# Questions about a minibinder for an Lrp family regulator

A phenylalanine on a loop near the target's C-terminus marks this binding site, beside strands that mix hydrophobic and charged side chains. The target is a DNA-binding Lrp family transcriptional regulator, and the binder is a helical miniprotein of 63 residues.

Target sequence: MKAIFVMIKCEMGAAYRVAREMADGIPELSEMHSTSGQYDLLGKFYLEPDQDIGLFVVERVQGVPGVKDTYTLQTFNAFSGPRG

Starting binder: SSPPVEAFVEVFLEENPDATPEEVKEEAKAWKEEYEQNEDTRDFVQEAYDAIIAKVEEAEANS

Computed backbone of the complex, before any changes:
């Protein structure tokens, strides 16, 4: 499994409902956090290593009513190979 | 740091378990440089970077 983080901007007043709907409807969601600034939520999702991240975000995360925008943050694992 | 920053930092560090402190700091800097380009996430990215550096330096001081 691999972890991705998605910043989520919601329609005004919708963040709690969006967080609940994602928690109920998206099995890949591991953690949901409130954020400050331009985004309202940060979601941690576990995906299969070969899963298409972009497709997942567009179809599953952006598909929840009340989501206005998303921005995906990934971690870099520059040292995961044979140290090459 | 806040709960969302801590959640990200935890994963970042867990994904680099064999890296030296200097390698972790270099990777954090490269990550920050890529992701700070989005003005809407710049503050989060800076906070995560600062937290990674702080944890690495704390671990060095305790070794």

Every structure and binding change here comes from a computer model's assessment of the interface, not from measurement. Each mutant of the binder is built on, and compared with, the reference: the best design so far.

## p.Glu23Asp/p.Glu27Ile

Q: Is p.Glu23Asp/p.Glu27Ile predicted to be deleterious to binding?

A: No, it is about neutral. In helix 2, position 23 has no lasting target contact with either acid. Ile27 rests on target Phe76, as the glutamate does, and also reaches target Asn77. The added contact brings no evident benefit, and the starting design remains the reference.

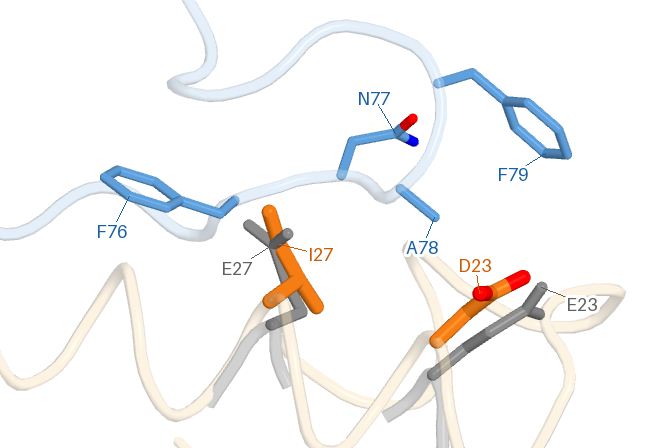
p.Glu27Ile and p.Glu23Asp near target Phe76 to Phe79, with old side chains gray, new ones orange and target residues blue. Dashes in these pictures mark polar contacts in a single prediction; the text follows the consensus of the predictions, so the two can differ.

## p.Phe8Val/p.Ala19Glu/p.Glu27Gly

Q: Would p.Phe8Val/p.Ala19Glu/p.Glu27Gly be expected to raise or lower binding?

A: Raise it, most likely. Val8 in helix 1 keeps the contact with target Phe5 but gives up target Thr75. Loop position 19, previously unengaged, forms a salt bridge with target Arg83, while Gly27 only grazes target Phe76. Binder Ala7 moves onto target Phe5, and binder Glu15 pairs with target Lys44. A smaller residue 8 may let the helix settle differently, but no mutation can be credited alone. All three carry forward.

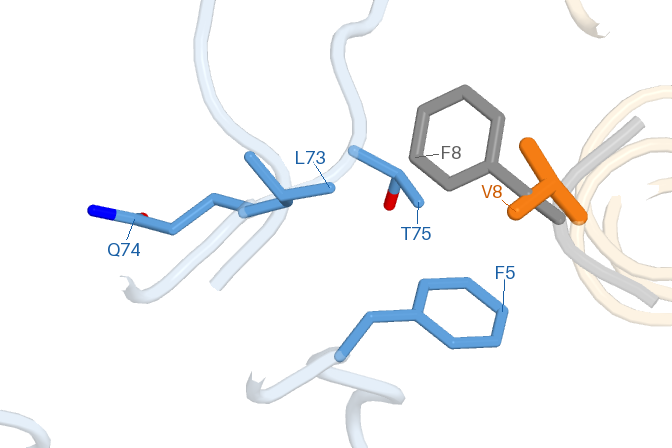
p.Phe8Val beside target Phe5, Leu73, Gln74 and Thr75.

## p.Ala7Asn/p.Ala30Arg

Q: If p.Ala7Asn/p.Ala30Arg were the only difference from the reference, would predicted binding remain the same?

A: No, it would fall sharply. Asn7 stays on target Phe5 and adds target Glu31, His33 and Lys44. In helix 2, Arg30 loses alanine's contact with target Phe76 and just brushes target Asn77. Binder Glu19 loses its salt bridge. One or both alanine sites may be ill suited to larger polar groups.

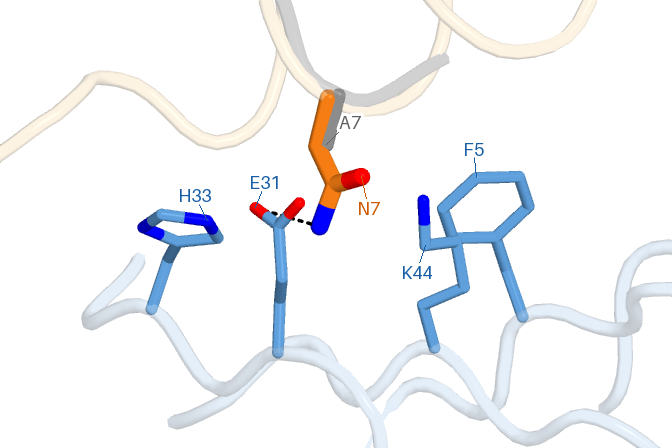
p.Ala7Asn among target Phe5, Glu31, His33 and Lys44.

## p.Pro4Glu/p.Val8Phe/p.Gly27Glu

Q: Could p.Pro4Glu/p.Val8Phe/p.Gly27Glu cost the binder some of its grip?

A: Yes, the modelled grip loosens greatly. Glu4 meets the same target residues as proline, His33, Thr35 and Leu42, but brings charge to a partly hydrophobic patch. Phe8 regains target Thr75, Glu27 finds no stable partner, and the binder shifts. Since positions 8 and 27 also revert to their starting residues, the lost proline cannot take all the blame.

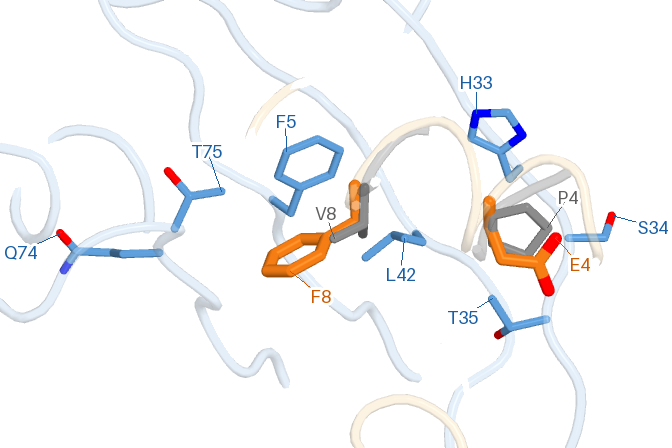
p.Pro4Glu and p.Val8Phe with target Phe5, His33, Thr35, Leu42 and Thr75.

## p.Glu10Lys/p.Val11Met

Q: Does p.Glu10Lys/p.Val11Met sacrifice binding strength?

A: Yes, predicted strength drops. In helix 1, Glu10 lies near the like charge of target Glu31 but pairs with target Lys44, so Lys10, pairing with that glutamate, trades one salt bridge for another. Met11 keeps target Phe5 and Thr75 but loses valine's contacts with target Ala3 and Lys44. Poorer packing may outweigh the relief from repulsion.

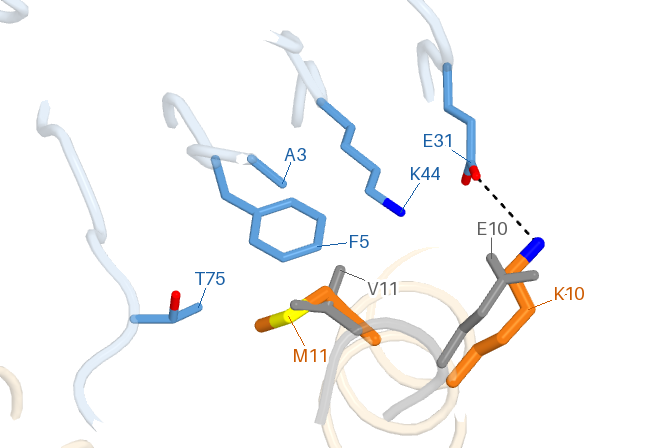
p.Val11Met and p.Glu10Lys with target Ala3, Phe5, Glu31, Lys44 and Thr75.

## p.Val8Tyr/p.Glu19Asp

Q: Is p.Val8Tyr/p.Glu19Asp deleterious to binding?

A: Yes, it is predicted to be strongly deleterious. Tyr8 keeps target Phe5, adds target Thr75 and hydrogen-bonds to the backbone of target Gln74, but binder Ala7 leaves target Phe5. The shorter Asp19 loses the bridge to target Arg83. A ring at position 8 again accompanies a poorer result than valine, perhaps by displacing neighbouring contacts.

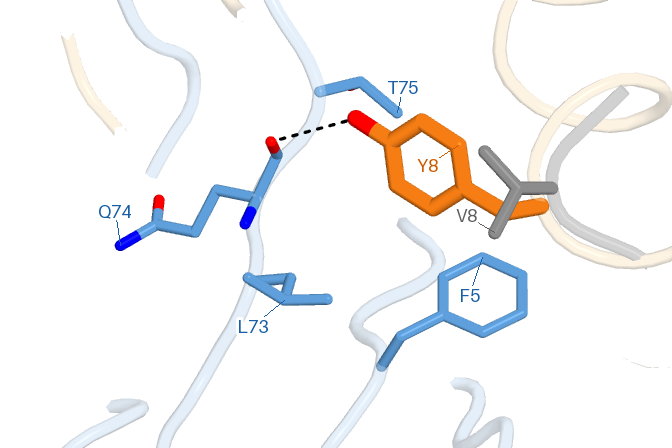
p.Val8Tyr beside target Phe5, Leu73, Gln74 and Thr75.

## p.Glu34Asp/p.Tyr35Phe

Q: Relative to the reference, would p.Glu34Asp/p.Tyr35Phe be expected to raise or lower binding?

A: Lower it, most likely by a lot. Phe35 in helix 2 still lies against target Tyr71 and Leu73, but without the hydroxyl it loses the hydrogen bond to the backbone of target Gln74. Both mutated positions also let go of target Phe76. The missing bond is a plausible cause, though it is not tested alone.

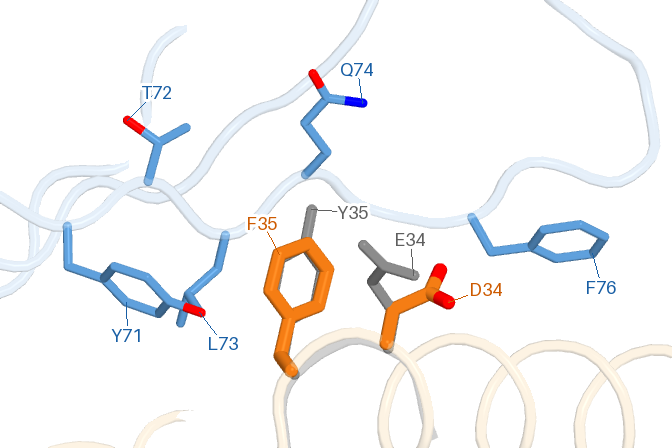
p.Tyr35Phe and p.Glu34Asp with target Tyr71, Leu73, Gln74 and Phe76.

## p.Glu15Ile/p.Ala30Leu

Q: With p.Glu15Ile/p.Ala30Leu as the only difference, would computed binding remain the same?

A: No, it would decrease greatly. In the reference, Glu15 of helix 1 pairs with target Lys44 and hydrogen-bonds to target Tyr46, while binder Ala30 touches target Phe76. Isoleucine cannot supply those polar bonds, and leucine may be too bulky. The mutant cannot be placed reliably on the target, so its contacts are unknown.

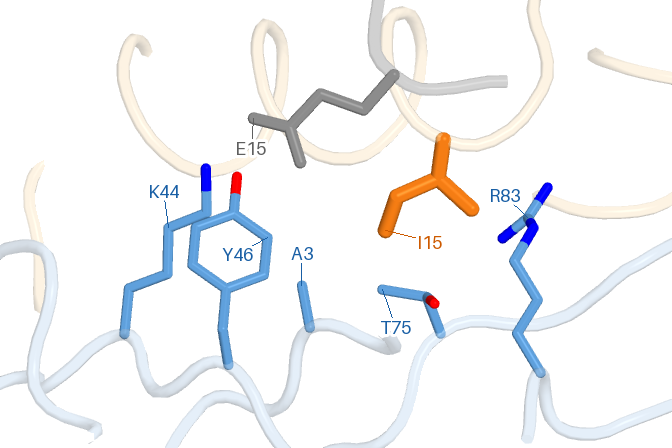
p.Glu15Ile laid onto the reference pose, near target Lys44, Tyr46, Thr75 and Arg83.

## p.Pro3Glu/p.Pro4His

Q: Could p.Pro3Glu/p.Pro4His weaken the binder's grip?

A: Yes, the predicted grip is far looser. Glu3 retains little of proline's contact with target His33, while His4 keeps target His33, Thr35 and Leu42. So small a change in contacts hardly explains the loss. Rigid prolines may help shape the start of helix 1.

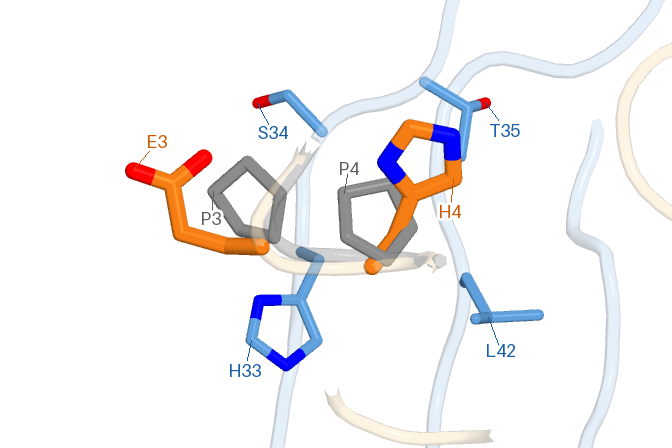
p.Pro4His and p.Pro3Glu with target His33, Ser34, Thr35 and Leu42.

## p.Glu10Leu/p.Asp40Arg

Q: Does p.Glu10Leu/p.Asp40Arg sacrifice predicted binding strength?

A: Yes, a great deal. Loop residue Arg40 keeps aspartate's contact with target Gln38, adds target Tyr39 and forms a salt bridge with target Asp69. However, Leu10 disengages, giving up the bridge to target Lys44, and binder Glu19 parts from target Arg83. A new ion pair does not guarantee a net gain.

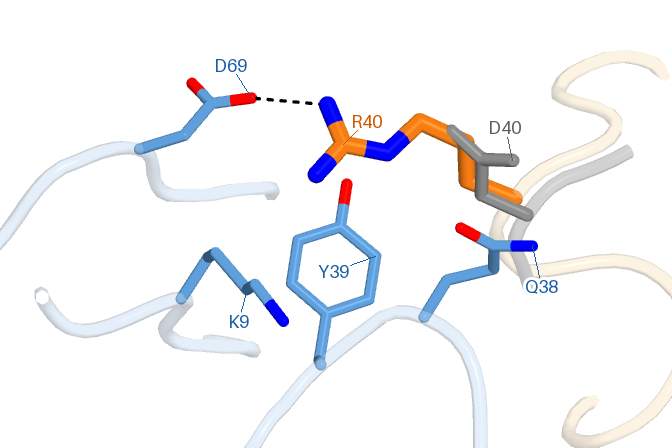
p.Asp40Arg among target Lys9, Gln38, Tyr39 and Asp69.

## p.Glu26Gln/p.Tyr35His

Q: Is p.Glu26Gln/p.Tyr35His deleterious to modelled binding?

A: Yes, it is. In helix 2, Gln26 loses glutamate's contact with target Ala78. His35 stays against target Tyr71 and Leu73 and hydrogen-bonds to the former, but loses target Phe76 and the bond to the backbone of target Gln74. As with phenylalanine, this suggests that the reach of tyrosine's hydroxyl matters.

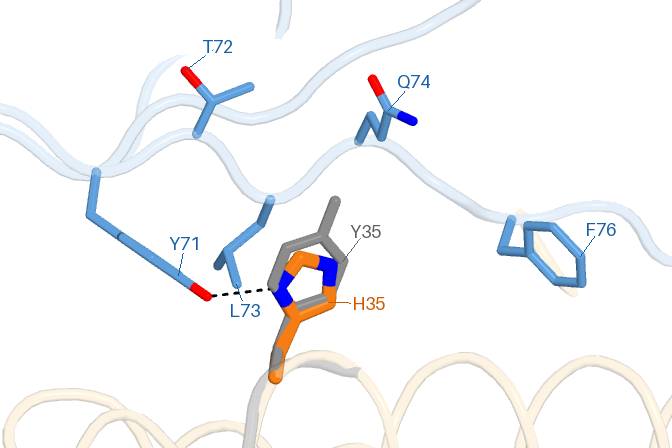
p.Tyr35His beside target Tyr71, Leu73, Gln74 and Phe76.

## p.Glu26Trp/p.Trp31Ser

Q: Would p.Glu26Trp/p.Trp31Ser be expected to raise or lower binding?

A: Lower it, probably steeply. Trp31 in helix 2 lies against target Leu73 and Phe76 and hydrogen-bonds to the backbone of target Gln74. The small serine keeps none of this. Trp26 offers no replacement and loses target Ala78, and the binder changes position.

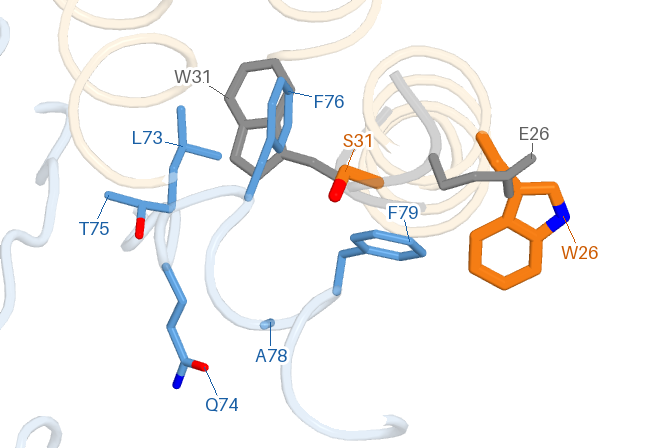
p.Trp31Ser and p.Glu26Trp with target Leu73, Gln74, Phe76 and Ala78.

## p.Trp31Thr/p.Phe44Val

Q: If only p.Trp31Thr/p.Phe44Val were introduced, would predicted binding stay the same?

A: No, it would drop severely, and no trustworthy bound arrangement emerges. In the reference, Phe44 of helix 3 covers target Met7, Leu42 and Leu73. Shrinking it together with Trp31 probably removes too much hydrophobic surface, along with tryptophan's hydrogen bond.

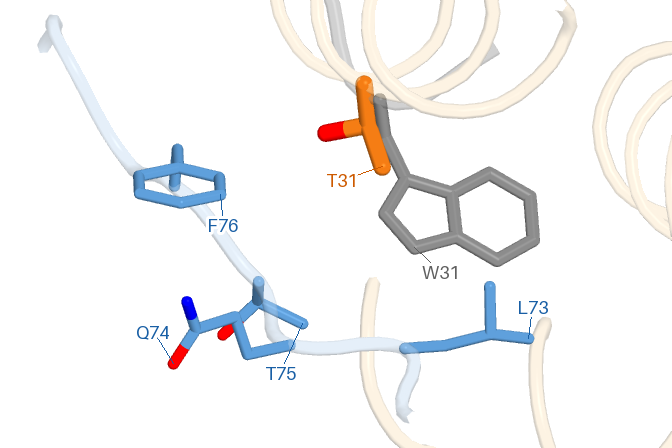
p.Trp31Thr with target Leu73 to Phe76.

## p.Val11Thr/p.Thr41Val

Q: Could p.Val11Thr/p.Thr41Val cost the binder some grip?

A: No, the computed grip tightens. Both mutations preserve shape while changing polarity. Thr11 keeps target Phe5 and Lys44 and gains a hydrogen bond to that lysine, though it leaves target Ala3 and Thr75. Loop residue Val41 touches target Tyr39 and Tyr71 as threonine does, and may suit their rings better. Binder Glu15 also gains a hydrogen bond to target Thr75. Either mutation could be responsible, and both enter the reference.

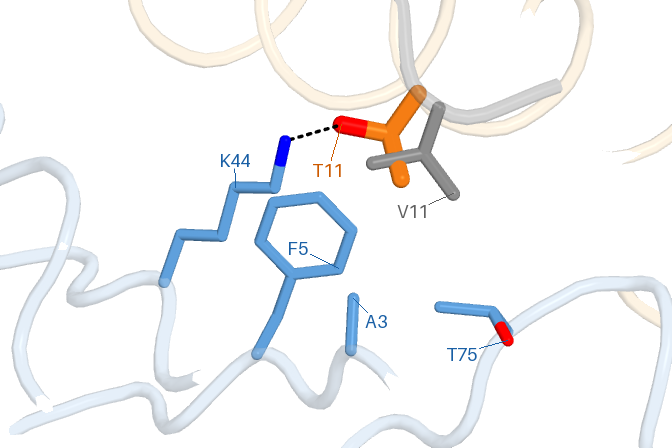
p.Val11Thr among target Ala3, Phe5, Lys44 and Thr75.

## p.Pro4Asp/p.Trp31Thr

Q: Does p.Pro4Asp/p.Trp31Thr sacrifice binding strength?

A: Yes, it is expected to. Asp4 keeps proline's partners and adds a hydrogen bond to target Thr35. Thr31 touches target Phe76 but loses target Leu73 and the backbone bond to target Gln74. The new polar contact apparently fails to make up for what is removed.

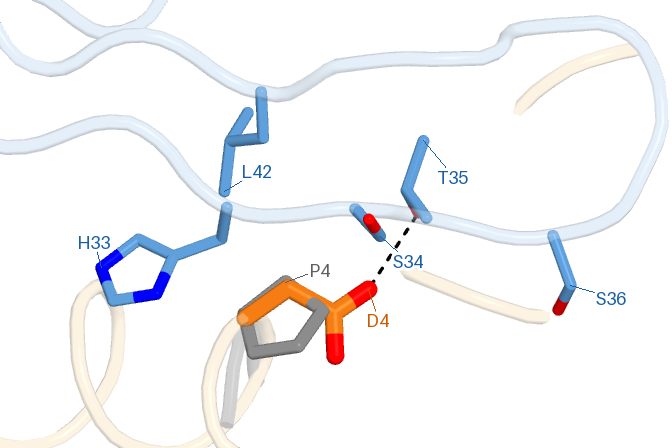
p.Pro4Asp beside target His33, Thr35 and Leu42.

## p.Val24Asn/p.Glu34Ser

Q: Is p.Val24Asn/p.Glu34Ser deleterious to binding?

A: No, it is predicted to be roughly neutral. In the current reference, Val24 only skims target Phe76 and Glu34 has no regular partner. Neither replacement engages the target, so these helix 2 positions seem peripheral here. The reference is unchanged.

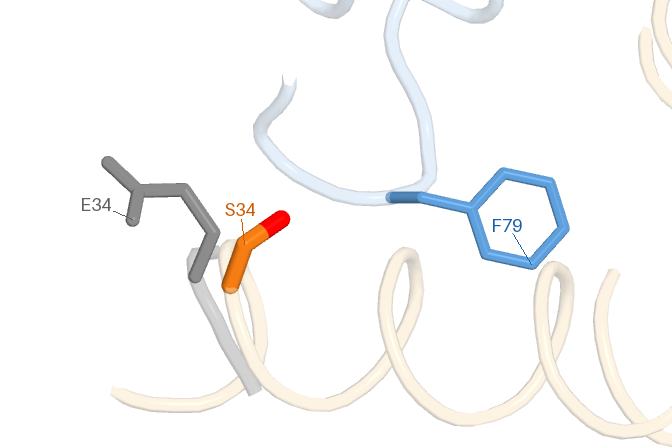
p.Glu34Ser with target Phe79.

## p.Phe12Ile/p.Glu19Ala

Q: Would p.Phe12Ile/p.Glu19Ala be expected to raise or lower binding?

A: Raise it, most likely. Ile12 in helix 1 keeps phenylalanine's contacts with target Thr75 and Phe76. Glu19 has no salt bridge left to lose and merely grazes target Phe76, while Ala19 grazes target Ala78. Binder Asn16 gains a hydrogen bond to the backbone of target Phe76, and binder Ala28 settles against that residue. The smaller side chains may let the target loop come closer. Both mutations are kept.

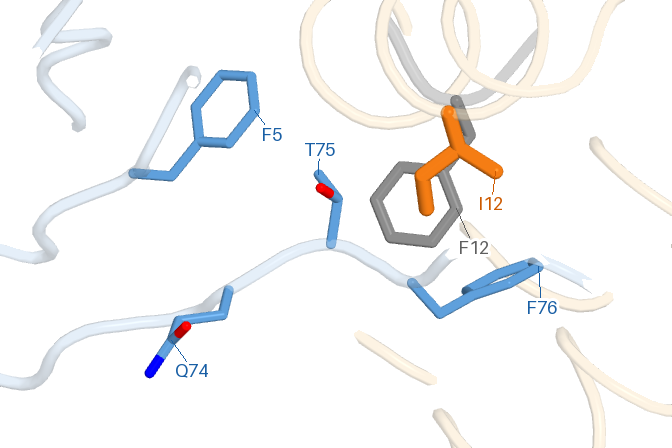
p.Phe12Ile beside target Phe5, Gln74, Thr75 and Phe76.

## The resulting design

This last mutant is the best overall, with a confidently modelled interface and far better predicted binding than the start. It carries p.Phe8Val/p.Val11Thr/p.Phe12Ile/p.Glu27Gly/p.Thr41Val, with position 19 back at alanine.

Final binder: SSPPVEAVVETILEENPDATPEEVKEGAKAWKEEYEQNEDVRDFVQEAYDAIIAKVEEAEANS

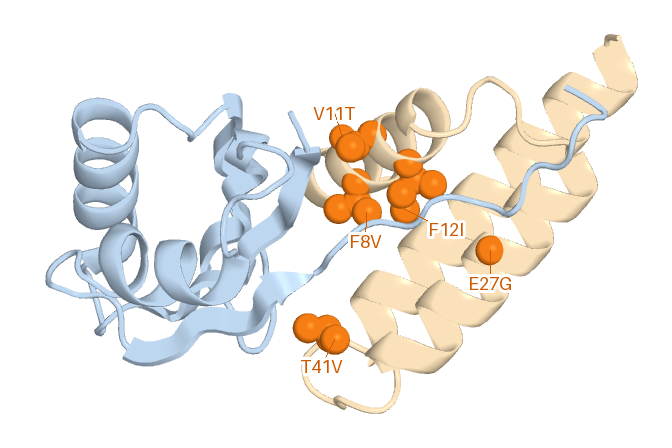
The final complex, with the target pale blue, the binder pale orange and side chains that differ from the start as orange spheres.

## What does this target want from a binder?

Because mutations come in groups, preferences at single positions are inferences. The predictions favor binder Trp31 and Tyr35, aromatic residues that cover the target from Tyr71 to Phe76 while hydrogen-bonding to its Gln74 backbone. Binder Phe44 on target Leu73 and binder Val41 on target Tyr39 and Tyr71 extend the hydrophobic contact.

Along binder helix 1, they favor compact residues: prolines at 3 and 4, alanine at 7, valine at 8 against target Phe5, threonine at 11 bonded to target Lys44, and isoleucine at 12 against target Phe76. Binder Glu15 and Asn16 supply hydrogen bonds to the target loop.

They disfavor rings at binder position 8, larger residues at 7 or 30, loss of the glutamates at 10 or 15, and replacement of the binder's Pro4, Trp31 or Tyr35, even when the mutant gains a hydrogen bond or salt bridge.